# Editing a minibinder against VirK

The target is the VirK protein of *Legionella israelensis*.

Target sequence: MRRLVFSVFATLALSSVQADELTSFPQVANAVAKGKSIHFIFHLNQCTADYTLPRNVVSVKPNAVLLMGNSKITASDRHFTMDEPAYKGVPIYSYAKMNLDAEGHGSLRVDIMHAENYALITSHMFQCPFGKGMKVYS

Starting binder sequence: NDDELIKIEVEDKNGPIPVSMPIPRKYEDLVREFFDNIDDYESIDDARPIFEEAISDEDERASVLFNLRNAMDGVKYFRAQQ

The predicted pose of the binder on its target:
């Protein structure tokens, strides 16, 4: 009499979920149309404005993304802080508005507003070419 | 933390306006002089030549001017509040 014991080894499949850079407008549009999360990374020194820009990196995962036809994506985000260095202790909203067109023209507008009444304190407008100053991940 | 911030107070009729800036402390006198003359400037671009003369490194100068613009706009906003 012999007992046969079969051990079942459960193989743990380690799946690594990593955001992929989207390098064309059709890739971004497809990700939006499928309901995927979109993450914007702005390298400000690779954008243009009326003044020379610092090496700051702006990272935004917007909670609202709109695909307009096959030609434009818009996205926005608003966040609250009291720790903005120039206005420390002042309740503010930072509103980010992002645009990307099918020709690769990317932009970022950042509005700093007083949280009580949405009064504008300062605004920044950056032109950020897709794939350079603006990178998109999903 | 706050230890790496230039902290100044800008004069105002309703009391001093505190301003904090992530700008290297070696520029504190330059930054203080900028705010002492803040009424001479419509925008940060009016002050750009002073900083181009004082700060030769383009990346460091751009960071300083960016942070000064944010602070300048904040000061002007708070001065306008009654």
């Amino acid at each position: 009499m012999r007992r046969l014991v079969f051990s079942v080894f459960a193989t743990l499949a380690l799946s690594s979920v990593q955001a992929d850079e989207l390098t064309s407008f059709p890739q971004v549009a497809n990700a939006v149309a499928k309901g995927k999360s979109i993450h914007f990374i702005f390298h400000l020194n690779q954008c243009t404005a009326d003044y020379t820009l610092p090496r700051n990196v702006v990272s935004v995962k917007p909670n609202a993304v709109l695909l307009m036809g096959n030609s434009k994506i818009t996205a926005s985000d608003r966040h609250f802080t009291m720790d903005e260095p120039a206005y420390k202790g002042v309740p503010i909203y930072s509103y980010a508005k992002m645009n990307l067109d099918a020709e690769g023209h990317g932009s970022l507008r950042v509005d700093i507003m007083h949280a009580e009444n949405y009064a504008l304190i300062t605004s920044h407008m950056f032109q950020c070419p897709f794939g350079k100053g603006m990178k998109v991940y999903s | 933390n706050d230890d790496e911030l230039i902290k100044i107070e800008v004069e105002d009729k309703n009391g001093p306006i505190p301003v904090s800036m992530p700008i290297p402390r070696k520029y504190e006198d330059l930054v203080r002089e900028f705010f002492d003359n803040i009424d001479d400037y419509e925008s940060i671009d009016d002050a750009r030549p002073i900083f181009e003369e004082a700060i030769s490194d383009e990346d460091e100068r751009a960071s300083v001017l960016f942070n000064l613009r944010n602070a300048m706009d904040g000061v002007k906003y708070f001065r306008a509040q009654q």

All structures here are computed, and the effect of each edit is inferred from a predicted complex, not measured.

## 1. E58V+D73S+G74K

E58V+D73S+G74K is expected to reduce affinity sharply from the starting design, which remains the running best. All three edits fall in the binder's third helix, where D73 hydrogen-bonds to and packs against target T122, E58 grazes target T52, and G74 sits close to target Y87 and I121. The mutant cannot be placed reliably. Serine may fall short of T122, or lysine may crowd the space that glycine leaves open.

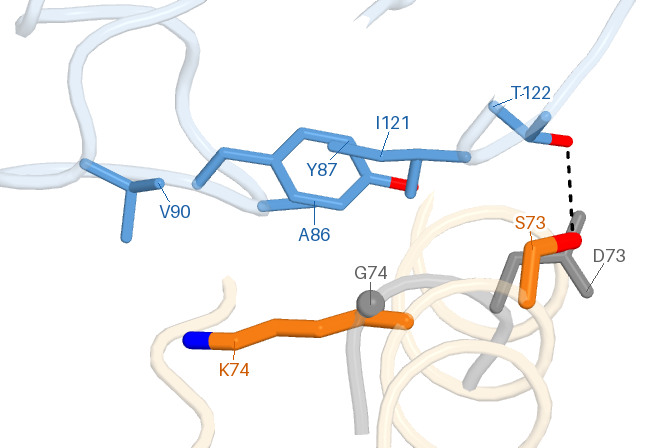
D73S and G74K near target Y87, I121 and T122, with old side chains gray, new ones orange and target residues blue. Dashes in these pictures mark polar contacts in a single prediction; the text follows the consensus of the predictions, so the two can differ.

## 2. N70W+D73L

N70W+D73L brings a large predicted loss. In the running best, binder N70 hydrogen-bonds to target H124 and, through its backbone, to target Y87, while D73 bonds to target T122 one turn along the helix. No dependable complex emerges. Two small polar groups become bulkier and more hydrophobic at once, which plausibly disrupts this hydrogen-bonded patch.

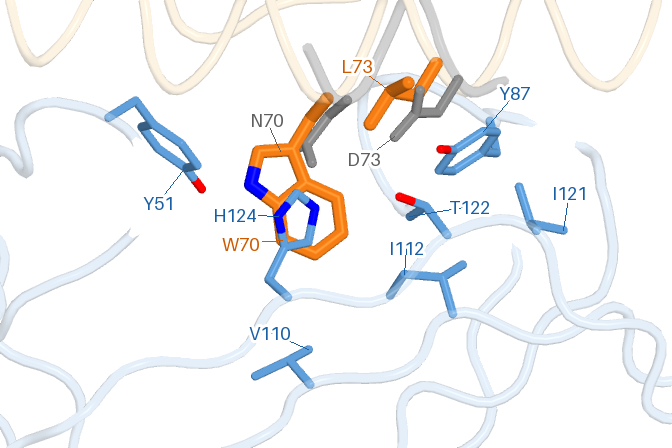
N70W and D73L with target Y87, T122 and H124.

## 3. S20W+N70I

With S20W+N70I, predicted affinity is essentially unchanged, and neither edit is kept. On the binder's second strand, W20 retains the backbone-to-backbone hydrogen bond with target A86 but packs on target K88 instead of P85. I70 keeps the backbone bond to target Y87 and trades the H124 hydrogen bond for packing on both rings, while binder R69 stops packing on H124. The new packing may offset these losses, so asparagine appears replaceable at position 70.

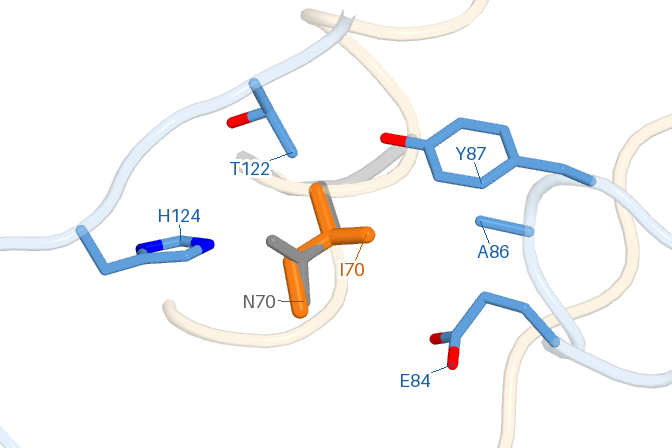
N70I beside target A86, Y87 and H124.

## 4. R69A+D73Q

A steep drop in affinity is predicted for R69A+D73Q. Binder R69, in the third helix, packs on target Y51 and H124 and hydrogen-bonds to both, as well as to the backbone of target S123. Alanine has neither the reach nor the donor groups for this, and glutamine lengthens and neutralizes the side chain facing target T122. Either change could explain why the mutant has no trustworthy placement.

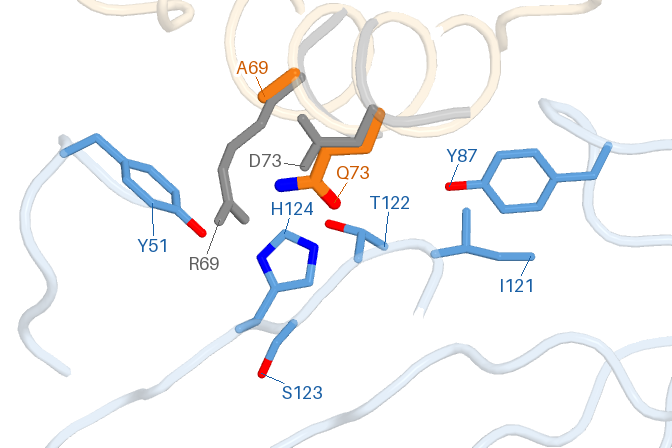
R69A and D73Q, laid onto the earlier design's pose, with target Y51, T122, S123 and H124.

## 5. I50E+N70D+A71I

I50E+N70D+A71I is expected to weaken binding greatly, and its position on the target is uncertain. Binder I50, in the second helix, has no consistent target contact, so a charge there might act through the binder's own fold. N70D removes a side-chain hydrogen-bond donor and puts a charge beside target H124. A71I adds branched bulk where alanine just brushes target A86. Their effects cannot be separated.

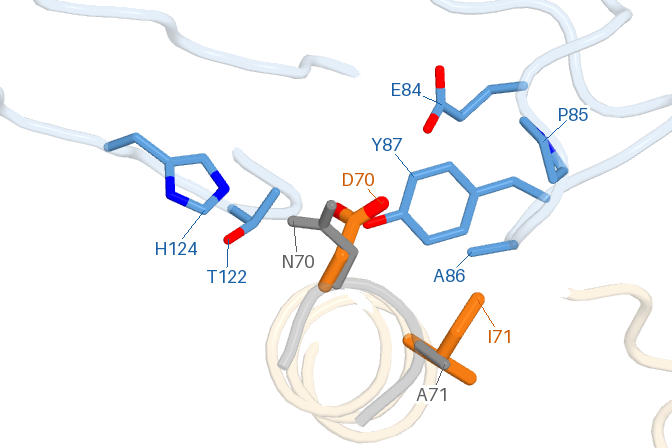
N70D and A71I, laid onto the earlier design's pose, near target A86, Y87 and H124.

## 6. S20W+F66R+F78I

The prediction for S20W+F66R+F78I is a large loss, with no reliable binding arrangement. In the third helix, binder F66 nestles among target Y51, P54, H124 and F126, and F78 rests on target Y87 and V90. S20W is tolerated in mutant 3, so suspicion falls on the two lost rings. Charged arginine in particular seems a poor match for the largely nonpolar surroundings of F66.

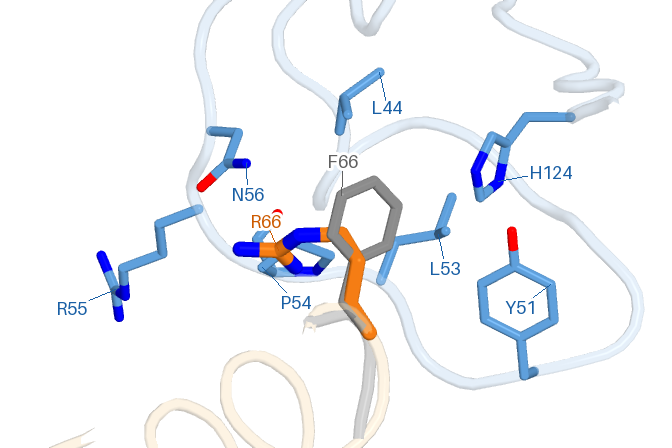
F66R, laid onto the earlier design's pose, among target Y51, P54 and H124.

## 7. F66W+R69A+D73S

F66W+R69A+D73S is expected to reduce affinity. Tryptophan preserves aromatic character at binder position 66 but needs more room between target Y51, P54 and H124. Meanwhile, alanine removes the hydrogen-bonding side chain at 69, and serine shortens the one facing target T122. The modelled complex is too uncertain to show whether the larger ring fits.

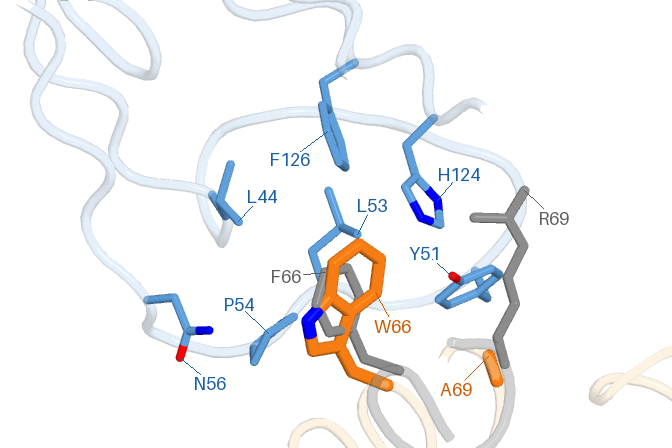
F66W and R69A with target Y51, P54, H124 and F126.

## 8. D45N+E58D+F78L

D45N+E58D+F78L leaves predicted affinity about level and is not carried forward. In the binder's second helix, N45 skims target D50 and Y51 just as aspartate does. D58 gives up a faint contact with target T52, L78 only brushes target Y87 and V90, and binder N70 loses its backbone bond to Y87. These positions seem peripheral, and close packing by the F78 ring appears dispensable here.

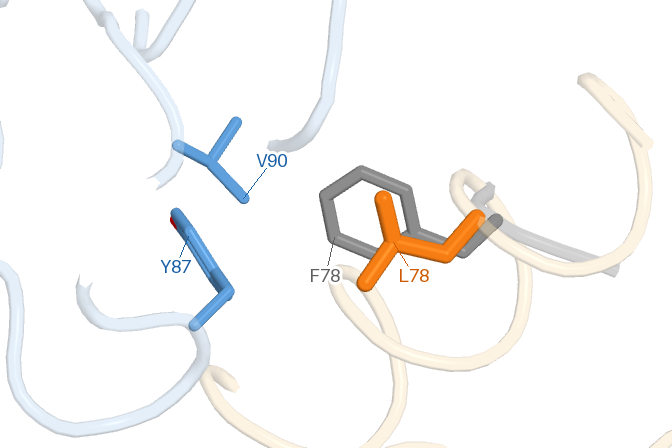
F78L next to target Y87 and V90.

## 9. R69Q+N70L

For R69Q+N70L, the result is a predicted loss. Both original binder side chains hydrogen-bond to target H124, and the mutant yields no credible complex. Glutamine is shorter than arginine and may be unable to span target Y51, S123 and H124, while leucine offers no polar group. Since hydrophobic I70 is tolerated in mutant 3, R69Q is the likelier cause, though it is not isolated.

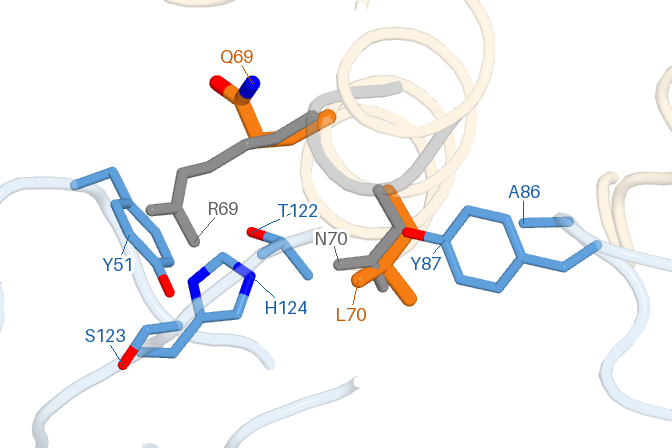
R69Q and N70L with target Y51, Y87, S123 and H124.

## 10. A62G+F78I

Affinity is expected to fall a long way with A62G+F78I, for which no placement is convincing. Glycine removes the methyl group that binder A62 packs against target T52, and it may loosen the third helix. At the helix's far end, isoleucine replaces the ring lying on target Y87 and V90. Leucine is tolerated there, so the glycine or isoleucine's β-branching may matter more than losing the ring.

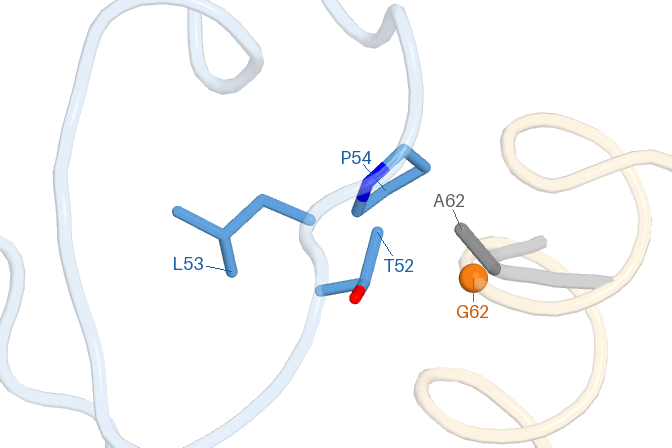
A62G opposite target T52, L53 and P54.

## 11. S20T+D73Q+G74N

S20T+D73Q+G74N gives a heavy predicted loss and no dependable view of the interface. Threonine should still allow binder position 20 its backbone bond to target A86, as even tryptophan does. The helix edits look more disruptive: glutamine alters the length and charge of the partner for target T122, and asparagine adds a side chain close to target Y87 and I121.

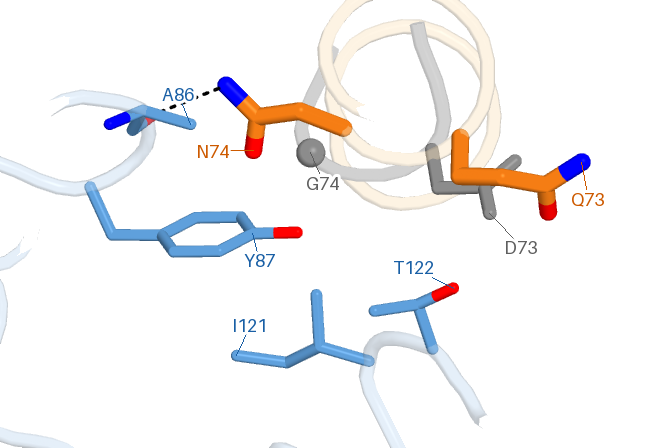
D73Q and G74N near target Y87, I121 and T122.

## 12. K7E+P22L+D59E

K7E+P22L+D59E is expected to enhance affinity greatly and becomes the running best, with all three edits carried forward. On the binder's first strand, K7 has no consistent target contact, whereas E7 packs on target K88 and forms a salt bridge with it. L22, on the second strand, loses proline's light touch on target P85. In the third helix, E59 keeps the salt bridge to target R55 but not aspartate's packing.

Elsewhere, binder P18 now packs on target V90, S20 gains a hydrogen bond to the backbone of target P85, and F78 no longer packs on target Y87. Reversing the charge near K88 is an appealing explanation, but no edit can be credited alone.

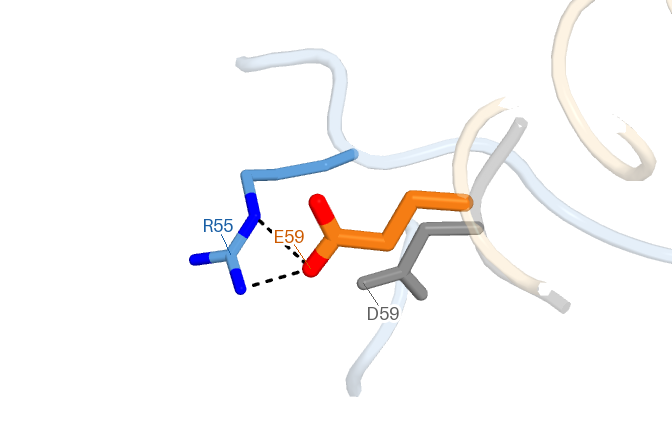
D59E with target R55.

## 13. E53D+G74A

Against the new running best, E53D+G74A shows a large predicted loss. Binder position 53, in the second helix, makes no lasting target contact as either acid. A74 now packs on target Y87, which glycine only grazes, and binder N70 loses its backbone bond to that tyrosine. Even a methyl group may crowd Y87. That bond also disappears in mutant 8 without penalty, however, so its loss alone does not explain the drop.

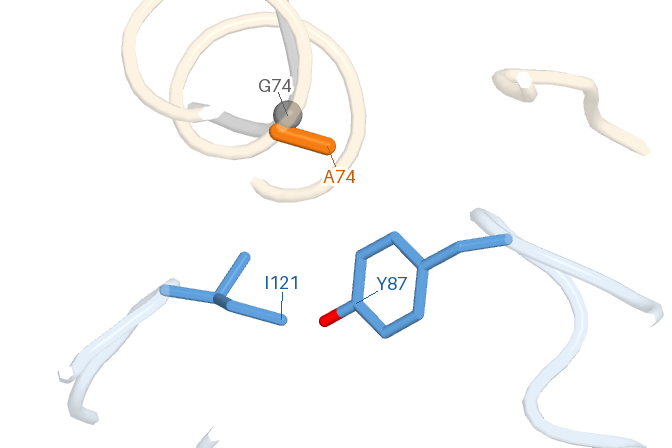
G74A beside target Y87 and I121.

## 14. A62L+D73L

A62L+D73L is expected to reduce affinity substantially. Binder L62 extends alanine's packing from target T52 to P54, and F78 regains its packing on target Y87. L73, though, cannot make aspartate's hydrogen bond to target T122 and only skims Y87, T122 and H124. The added nonpolar contact may not make up for that bond, or leucine may be too large at 62.

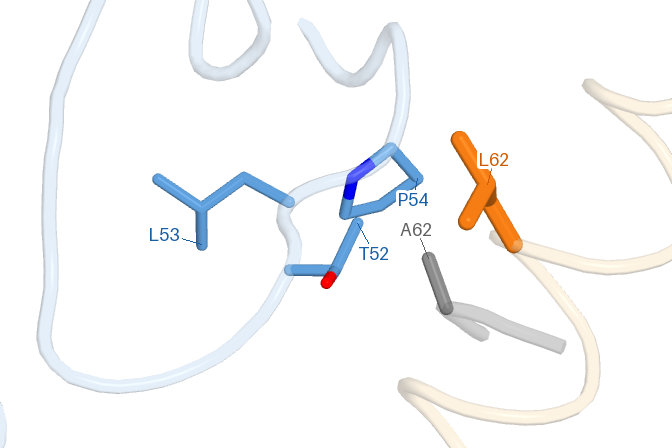
A62L against target T52, L53 and P54.

## 15. V19F+E59D+R69Q

Much weaker binding is predicted for V19F+E59D+R69Q, which cannot be positioned reliably. V19F enlarges a binder loop residue that only brushes target A86. E59D restores the starting aspartate, which can also pair with target R55. R69Q replaces the arginine that packs on target Y51 and bonds to S123 and H124. It also appears in mutant 9, making it a plausible shared cause.

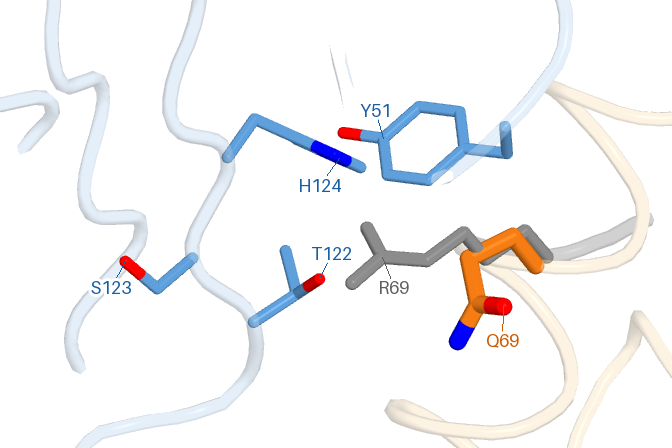
R69Q with target Y51, S123 and H124.

## 16. V10I+E33D

V10I+E33D is expected to enhance affinity, and both edits join the running best. Neither binder position 10, in a loop, nor 33, in the first helix, contacts the target consistently before or after. Elsewhere, binder E59 gains a hydrogen bond to the backbone of target R55, and A62 adds packing on target P54. A small shift in the binder's fold could be responsible, but the contacts do not show how.

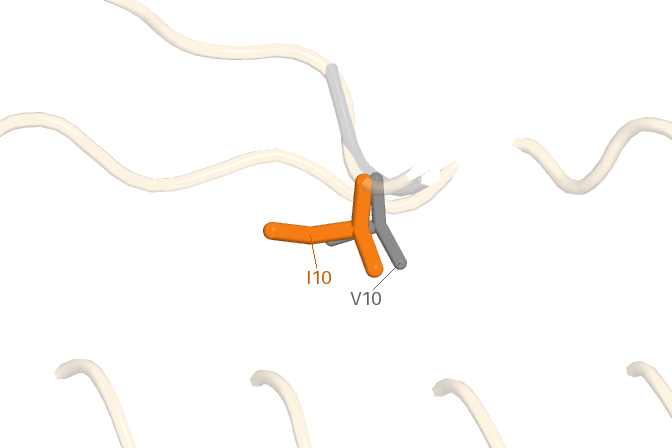
V10I, with no target residue close enough to be drawn.

## The final design

Mutant 16 is the best overall. It carries K7E+V10I+P22L+E33D+D59E, with a confidently modelled interface and a large predicted gain over the start.

Final binder sequence: NDDELIEIEIEDKNGPIPVSMLIPRKYEDLVRDFFDNIDDYESIDDARPIFEEAISDEEERASVLFNLRNAMDGVKYFRAQQ

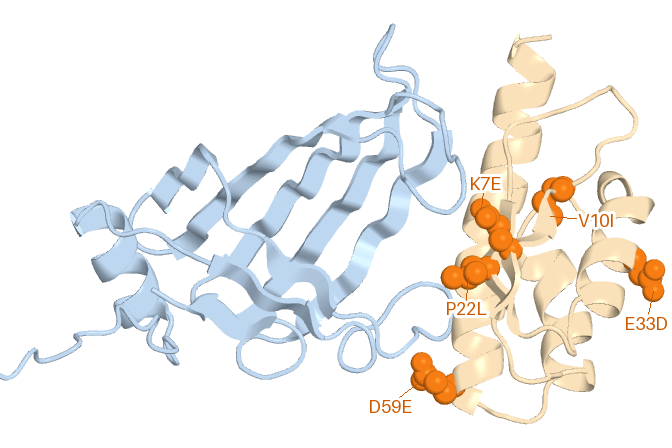
The final complex, with the target pale blue, the binder pale orange and side chains that differ from the start as orange spheres.

## What VirK wants from a binder

The predictions favor keeping the center of the binder's third helix. F66 sets an aromatic ring among target Y51, L53, P54, H124 and F126. R69 supplies a long hydrogen-bond donor for target S123 and H124, and D73 a short acceptor for target T122. Every mutant altering one of these has a predicted loss, though always alongside other edits. Binder Y77, never edited, packs on target H114, A119, L120 and I121.

Around this core, the models favor alanine at binder position 62 against target T52 and P54, and glycine at 74 beside target Y87. Glutamates at 7 and 59 complement target K88 and R55, while binder S20 hydrogen-bonds to the backbone of target P85 and A86, and P18 packs on target V90. There is some latitude: tryptophan at 20, isoleucine at 70 and leucine at 78 all appear in mutants with little predicted change.

The changes to avoid, going by these predictions, are putting a charge at 66, shortening R69, replacing the carboxylate at 73 and adding a side chain at 74.